# Reading a nanobody interface on a DUF4351 protein

A mostly helical surface of a DUF4351 domain-containing protein from Desulfobacter, mixing exposed hydrophobic side chains with charged ones, is the site this nanobody covers. Structures and rankings alike are computed, so every statement about binding is a prediction rather than a measurement.

Target sequence: MTLAEKTKNEGRLEGEIKGLKEAIELGIILKFPGDIDTVMAKVNKIDDLGTLKEIKETIKAAQDISEIMALLK

Starting nanobody: EVQLVESGGGLVRAGGSLRLSCAASLRLSTGSNYLMGWFRQDPGKEREFVAAIRLDDGVTSYPDSVKGRFTISKDNARNAVYLQMNNLKPEDTAVYYCAVWSWDDSSGDLYLYWGQGTQVTVSS

Predicted starting complex, target first:
């Protein structure tokens, strides 16, 4: 993998992480509006793509905020 | 597709008030819980959540930065939301974007539509 390919892949990953954080924010506002500041303070520190995808999928099914908070530790 | 029509931006002195309006021009037919709301963005910065209201039951949400100063309301007959902005500060200067969004429970897709933006400028 060339340096240019590594730099391009890093930019694509950064964009995907940003998009997941935005989707998480919109989903938390939709389902758990009282928790947005607390949740997003923690989510914004996460850079692991797999963890962000798990959080997004968990928001879809979650019935209370504790299910989301368990993923933020 | 949903089209959003925004109005009410402008120039106001610190301590003043403005009222923003946003109307959706297309029917929201998915049956999902939709929110309408406002985000704001300064040039070169990330877009910031400002206010949201759930169209089905009227539940509102605000970040701490605007709580007590901004109030979102809805008019279901007009498919519109309003943002009353009181005690404005220079830090509130931004382009304000109306948005409508929902997650489709069956597909997991995010439906998200943005308005064109309206400038709010608060002079000190």
């Amino acid at each position: 993998m060339t340096l240019a390919e590594k730099t391009k892949n890093e930019g694509r990953l950064e964009g995907e992480i940003k998009g997941l954080k935005e989707a998480i924010e919109l989903g938390i506002i939709l389902k758990f509006p009282g928790d947005i500041d607390t949740v997003m303070a923690k989510v914004n520190k996460i850079d692991d793509l797999g963890t962000l995808k798990e959080i997004k999928e968990t928001i879809k099914a979650a019935q209370d905020i504790s299910e989301i908070m368990a993923l933020l530790k | 597709e949903v089209q959003l029509v925004e109005s009410g931006g402008g120039l106001v002195r610190a301590g003043g008030s403005l009222r923003l309006s946003c109307a959706a021009s297309l029917r929201l037919s998915t049956g999902s819980n939709y929110l309408m709301g406002w985000f704001r963005q300064d040039p070169g910065k990330e877009r910031e959540f400002v206010a949201a209201i759930r169209l089905d039951d009227g539940v509102t949400s605000y970040p701490d930065s605007v709580k007590g100063r901004f109030t979102i309301s809805k008019d279901n007959a007009r498919n519109a939301v309003y943002l009353q902005m009181n005690n404005l500060k220079p830090e509130d200067t931004a382009v304000y974007y109306c948005a409508v969004w929902s997650w489709d429970d069956s597909s997991g897709d995010l439906y998200l539509y943005w308005g064109q933006g309206t400038q709010v400028t608060v002079s000190s």

Numbering is sequential along each chain, not an antibody scheme. Residues belong to the nanobody unless marked as the target's.

Initially, L35, F39, F49, W101, L110 and L112 cover target A23, L26, I29 and L30, while W103 reaches across to target K56, I59 and K60. Each candidate is compared with the working design, the best so far.

## Candidate 1

Problem: How does N33→D/W103→F/G108→P, in CDR1 and CDR3, compare with the start?

Solution: It ranks higher and becomes the working design. F103 keeps most of tryptophan's packing, exchanging target K56 for K31. P108 rests against target E57, which glycine did not, and D104, S107 and D105 gain backbone hydrogen bonds with target K60. D33, like asparagine, only grazes target L30. A smaller ring and a stiffening proline may settle CDR3, though their effects are not separated.

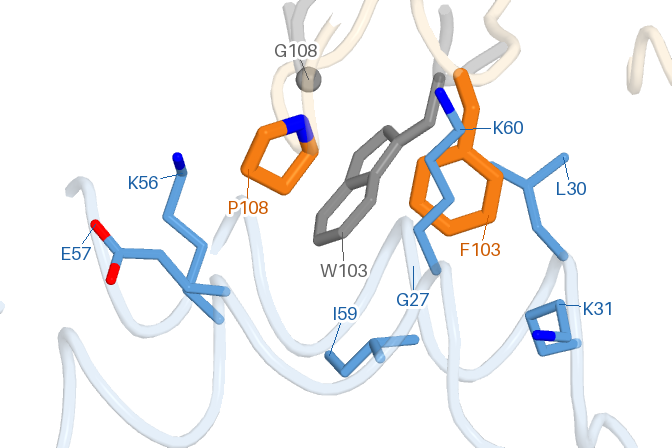
W103→F and G108→P near target L30, K31, E57 and K60, with old side chains gray, new ones orange and target residues blue. The close-ups each come from a single predicted structure, whose polar contacts are dashed; the discussion ignores those that don't recur across predictions.

## Candidate 2

Problem: What does L35→A do in CDR1?

Solution: The candidate ranks higher, and alanine is carried forward. Leucine touched target I29 and L30; alanine keeps only L30, against which R54 now also packs. Trimming this side chain may let its neighbors fit more closely.

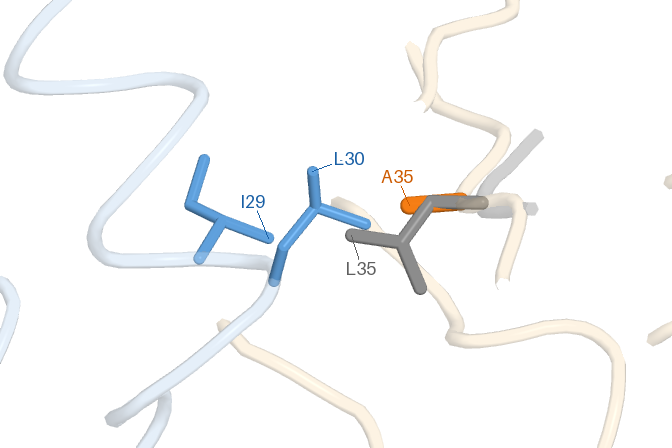
L35→A beside target I29 and L30.

## Candidate 3

Problem: How does D33→T/Y34→G/F103→I, in CDR1 and CDR3, fare?

Solution: It ranks lower. Positions 33 and 34 stay peripheral, but I103 retains only target L30 and K31, losing G27, I59 and K60. The hydrogen bond from D105 and packing by A35 and P108 also disappear. Branched isoleucine probably spans this surface less well than a flat ring.

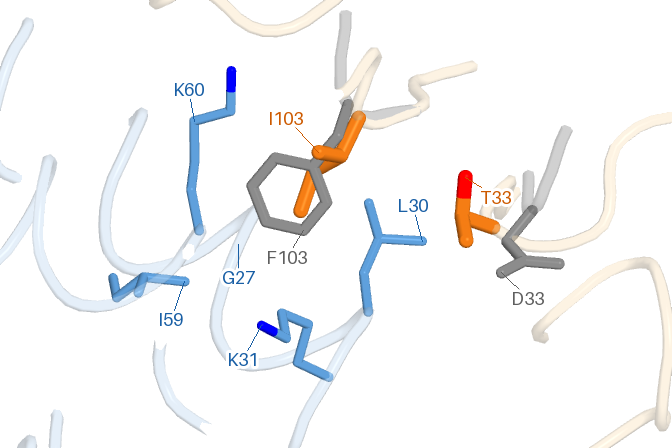
F103→I and D33→T with target G27, L30, K31, I59 and K60.

## Candidate 4

Problem: What follows from A52→L/R54→A in CDR2, together with F103→Q?

Solution: The ranking is far lower, and no reliable pose emerges. Previously, A52 lay against target I29, R54 hydrogen-bonded to the backbone of target L30, and F103 supplied broad nonpolar packing. Crowding, a missing donor or added polarity could each contribute.

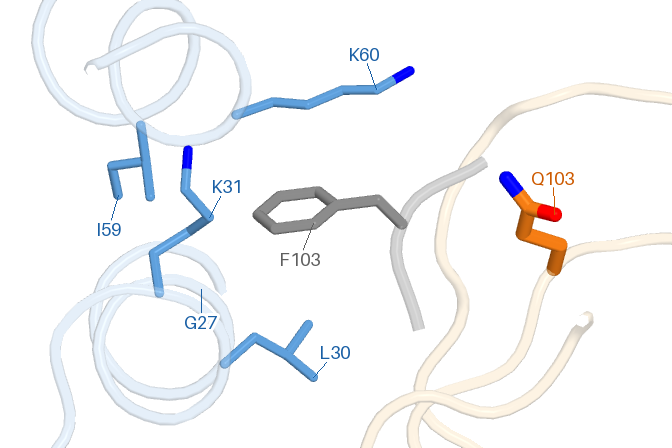
F103→Q laid onto the earlier pose, near target L30, K31, I59 and K60.

## Candidate 5

Problem: Where does Y34→Q/V59→I/L112→D, one substitution per CDR, place?

Solution: This combination ranks higher and is the new working design. Each position keeps its partner: Q34 skims target L30, I59 packs against target P33, and D112 against target L26. The gains lie elsewhere, as R47 meets target E22, F49 reaches target I36, and S61 hydrogen-bonds to the backbone of target P33. Packing of A35 on target L30 and F103 on target G27 drops away. The binder may sit a little differently, but no single substitution can be credited.

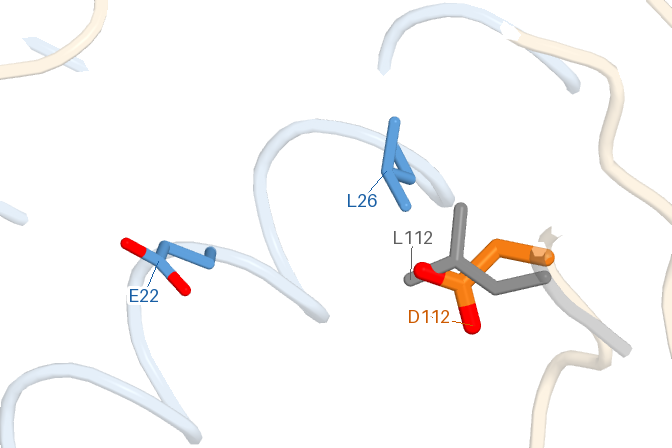
L112→D near target E22 and L26.

## Candidate 6

Problem: What is the effect of S32→G/D56→S/D109→E, again spanning the CDRs?

Solution: It ranks far lower. Positions 32 and 56 have no stable target contact before or after. D109 formed a salt bridge with target K56, which the longer glutamate fails to keep. D104 and D105 also lose their bonds to target K60, suggesting that geometry matters here as well as charge.

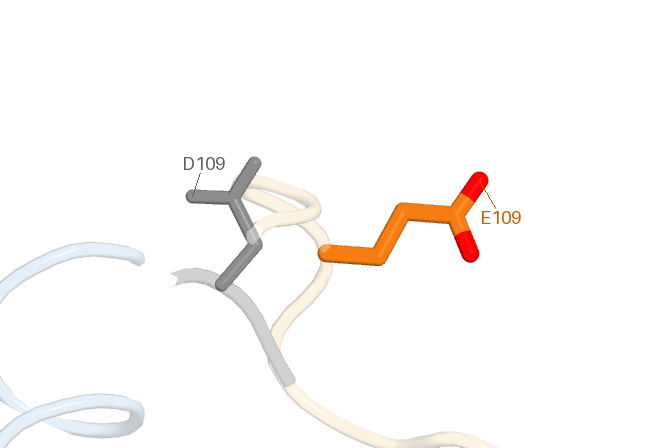
D109→E, with the old binder laid onto the new pose and no target residue close enough to draw.

## Candidate 7

Problem: What happens when F103→W/P108→G/D112→L restores starting residues in CDR3?

Solution: The result ranks far lower. W103 trades target K31 for G27, and L112 still touches target L26. Glycine gives up proline's contact with target E57, D104 loses its bond to target K60, and R47 leaves target E22. Extra hydrophobic bulk apparently cannot compensate.

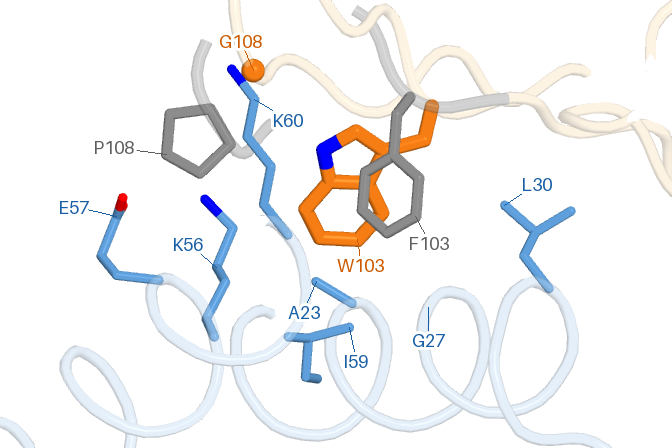
F103→W and P108→G near target G27, L30, E57 and K60.

## Candidate 8

Problem: How does D33→A in CDR1, with F103→M/L110→P in CDR3, compare?

Solution: Far lower is where it ranks. A33 remains marginal, M103 keeps phenylalanine's partners and adds target G27, and P110 still covers target A23 and L26. Yet D104, D105 and S107 all lose their backbone bonds to target K60. Preserved packing may be insufficient if the loop changes shape.

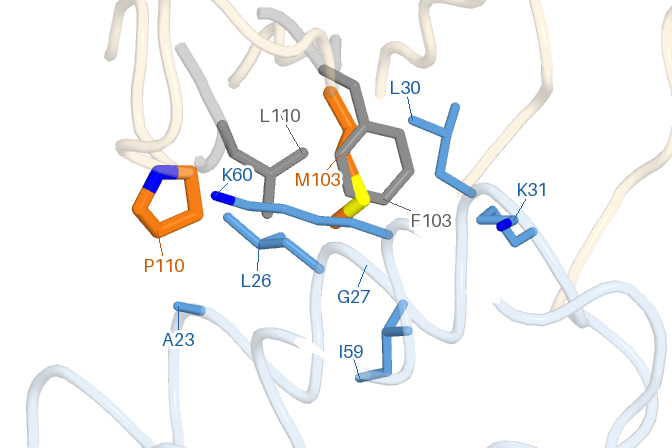
F103→M and L110→P near target A23, L26, L30 and K60.

## Candidate 9

Problem: What comes of A35→Y in CDR1, plus S102→D/D105→N in CDR3?

Solution: It ranks far lower, without a dependable pose. A35 and S102 sat at the edge of target L30, while D105 bonded to target K60 through the backbone. Tyrosine may be too bulky, consistent with candidate 2, and aspartate may be unwelcome beside a leucine.

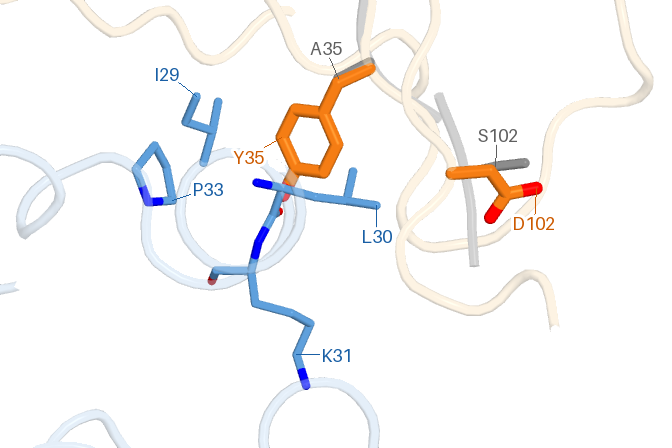
A35→Y and S102→D laid onto the earlier pose, near target I29, L30, K31 and P33.

## Candidate 10

Problem: How does Q34→M/S61→M/W101→I, one in each CDR, rank?

Solution: It ranks far lower, and its placement is uncertain. Q34 was peripheral, but S61 bonded to the backbone of target P33. W101 covered target L26, I29 and L30 and bonded to the backbone of target L26. Methionine and isoleucine lack side-chain donors, a plausible cost at both sites.

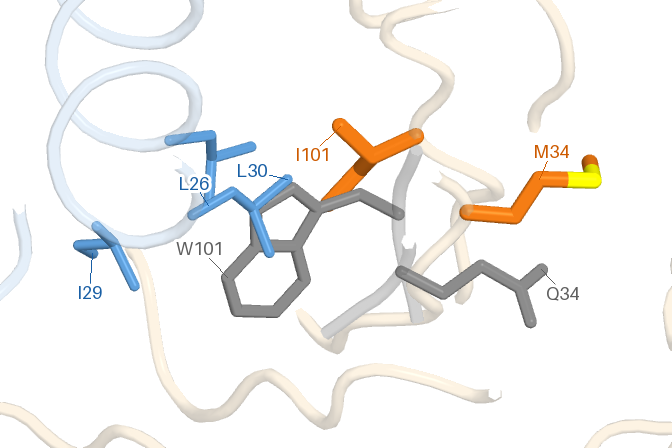
W101→I and Q34→M near target L26, I29 and L30.

## Candidate 11

Problem: What does the consecutive CDR3 set F103→V/D104→Q/D105→M do?

Solution: The candidate ranks far lower. Valine keeps target L30 and K60 but misses target K31 and I59. Q104 makes no lasting contact, and M105 merely packs against target K60, where both aspartates had backbone bonds. Side-chain changes can plausibly break such bonds by reshaping the loop.

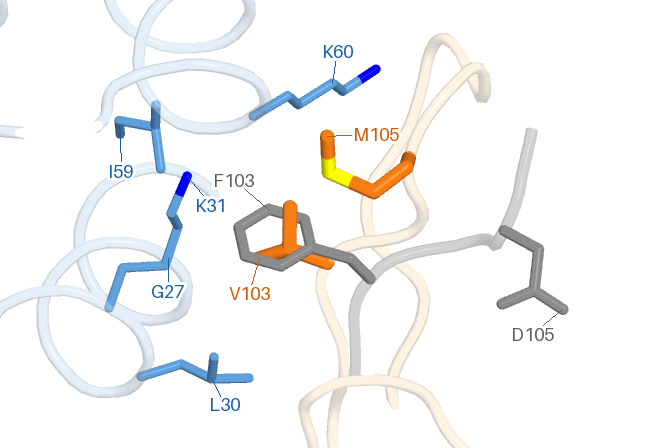
F103→V and D105→M near target L30, K31, I59 and K60.

## Candidate 12

Problem: How about R54→K in CDR2, with F103→V/S107→G in CDR3?

Solution: This ranks far lower. Lysine preserves the charge but loses arginine's hydrogen bond and packing at target L30. V103 touches only target L30, and G107 and D104 no longer bond to target K60. Arginine's reach and guanidinium group may matter beyond its charge.

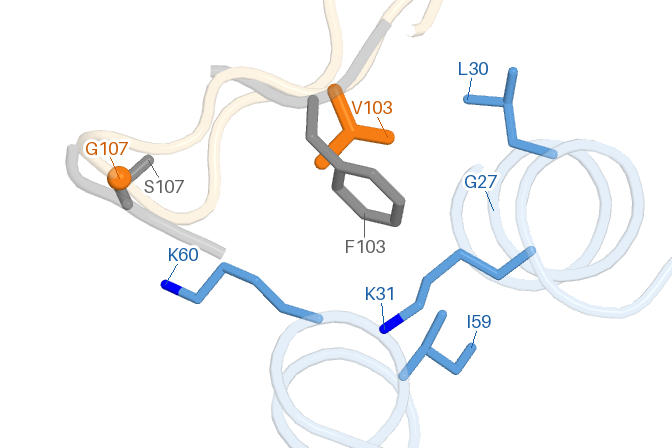
F103→V and S107→G near target L30, K31, I59 and K60.

## Candidate 13

Problem: What does A52→W alone do in CDR2?

Solution: It ranks far lower, with no convincing pose. Alanine only brushed target I29, but light contact need not mean spare room. The large indole probably crowds the interface or neighboring binder residues.

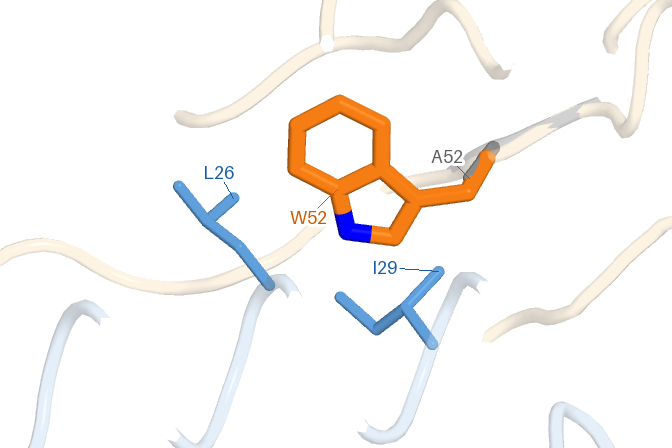
A52→W laid onto the earlier pose, beside target L26 and I29.

## Candidate 14

Problem: Where does D33→M/R54→L/S107→M, across the CDRs, land?

Solution: It ranks far lower and cannot be placed confidently. D33 had little contact, whereas R54 bonded to target L30 and S107 to target K60. Leucine cannot replace arginine's hydrogen-bond donor, though the methionines may also contribute.

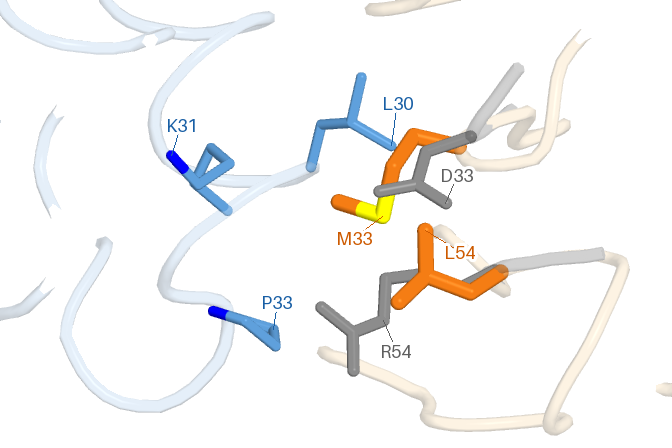
R54→L and D33→M laid onto the earlier pose, near target L30, K31 and P33.

## Candidate 15

Problem: How does A52→L/I59→E/S61→P, all in CDR2, fare?

Solution: The design ranks far lower, its pose unresolved. I59 and S61 had packed against target P33. Glutamate brings charge to that nonpolar contact, proline cannot donate serine's hydrogen bond, and leucine adds bulk near target I29. Any could be responsible.

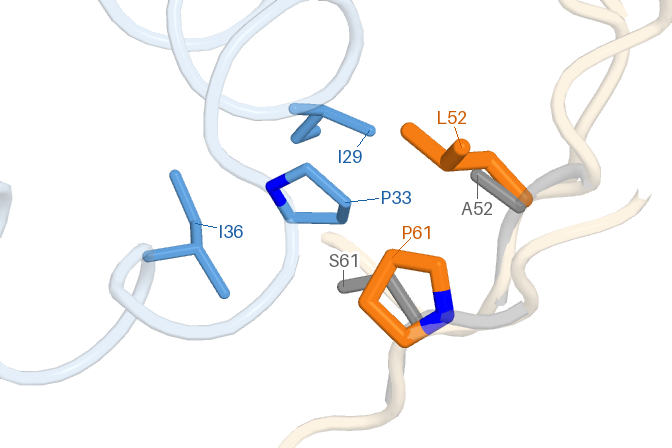
S61→P and A52→L laid onto the earlier pose, near target I29, P33 and I36.

## Candidate 16

Problem: What results from F103→W/P108→G/D109→E in CDR3?

Solution: It ranks lower. W103 loses target K31, and E109 loses the salt bridge to target K56. G108 swaps packing on target E57 for a backbone bond with target K60, but D104, D105 and S107 lose theirs. The contacts do not explain why the drop is smaller than for candidates 6 and 7.

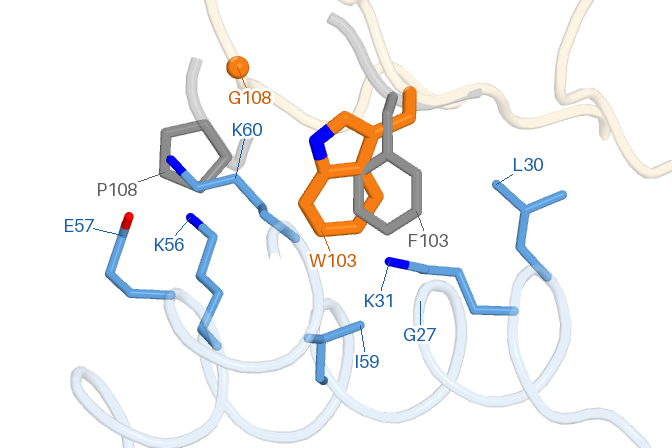
F103→W and P108→G near target L30, K31, E57 and K60.

## Candidate 17

Problem: How does S102→M/P108→G/D112→E compare, again within CDR3?

Solution: Its ranking is far lower, with no trustworthy pose. The original residues lay near target L30, E57 and L26, respectively. Longer side chains and a flexible glycine might unsettle the loop, but the cause is unresolved.

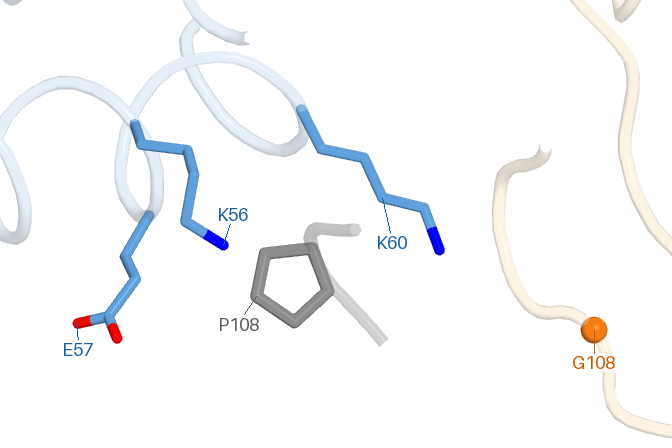
P108→G laid onto the earlier pose, near target K56, E57 and K60.

## Candidate 18

Problem: What follows from Q34→M/A35→L in CDR1, with D105→Q?

Solution: It ranks far lower and lacks a reliable pose. Q34 and A35 only skimmed target L30, while D105 bonded to target K60. Restoring leucine reverses candidate 2's gain, but the starting design held a pose with L35, so the other substitutions or the changed context probably matter too.

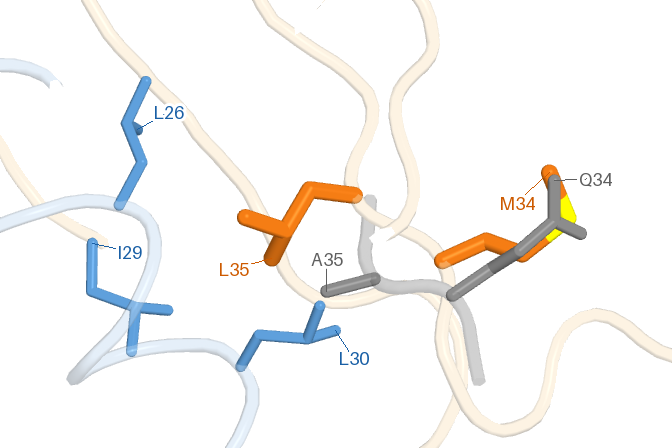
A35→L and Q34→M near target L26, I29 and L30.

## Candidate 19

Problem: What does I59→F in CDR2, with F103→M/S106→K in CDR3, do?

Solution: It ranks far lower. F59 still packs against target P33, but S61 no longer does. M103 keeps target K31 and K60 while losing target L30 and I59. K106 loses serine's slight contact with target K60, possibly through charge repulsion, and D105 loses its bond there.

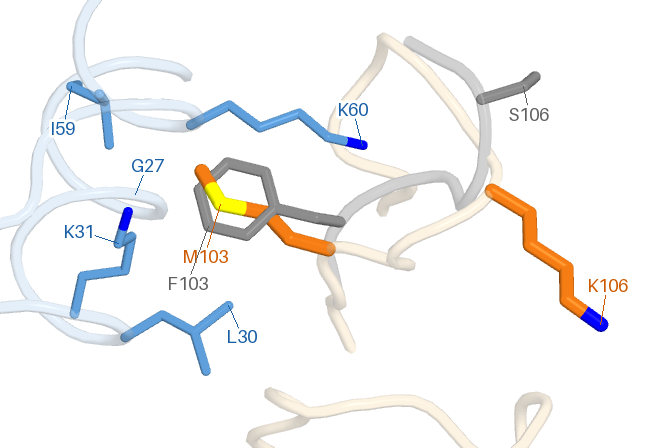
F103→M and S106→K near target L30, K31, I59 and K60.

## What this target wants from a binder

Candidate 5 is the best overall, carrying N33→D/Y34→Q/L35→A/V59→I/W103→F/G108→P/L112→D. It ranks far higher than the start, with a moderately confident predicted interface.

Final nanobody: EVQLVESGGGLVRAGGSLRLSCAASLRLSTGSDQAMGWFRQDPGKEREFVAAIRLDDGITSYPDSVKGRFTISKDNARNAVYLQMNNLKPEDTAVYYCAVWSFDDSSPDLYDYWGQGTQVTVSS

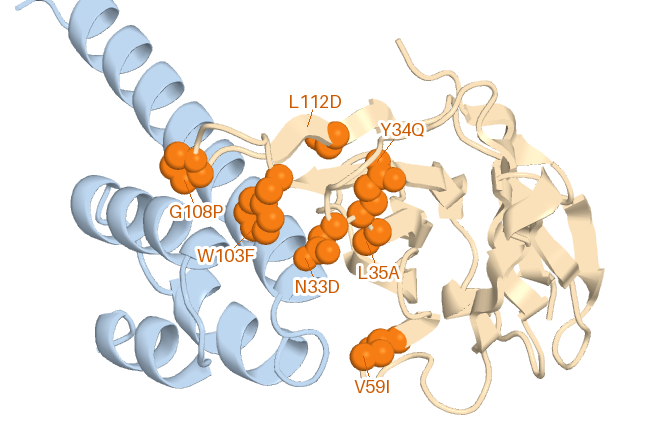
The final complex, with the target pale blue, the binder pale orange and side chains that differ from the start as orange spheres.

The predictions favor aromatic and aliphatic cover for the target's hydrophobic patch: W101 over target L26, I29 and L30, supported by F39, F49 and L110. F103 spans target L30, K31, I59 and K60. Every replacement for it ranks lower, although always alongside other substitutions.

Around that patch, the models favor well-placed polar groups. R54 and S61 bond to the backbone of target L30 and P33, with nonpolar I59 alongside. R47 and D109 form salt bridges with target E25 and K56. D104, D105 and S107 make backbone bonds with target K60, beside a rigid P108 that rests on target E57.

The clearest single-substitution evidence favors small side chains at 35 and 52. On these predictions, avoid bulk there, avoid disturbing CDR3's hold on target K60, and do not assume that like-charged swaps such as R54→K or D109→E preserve a contact.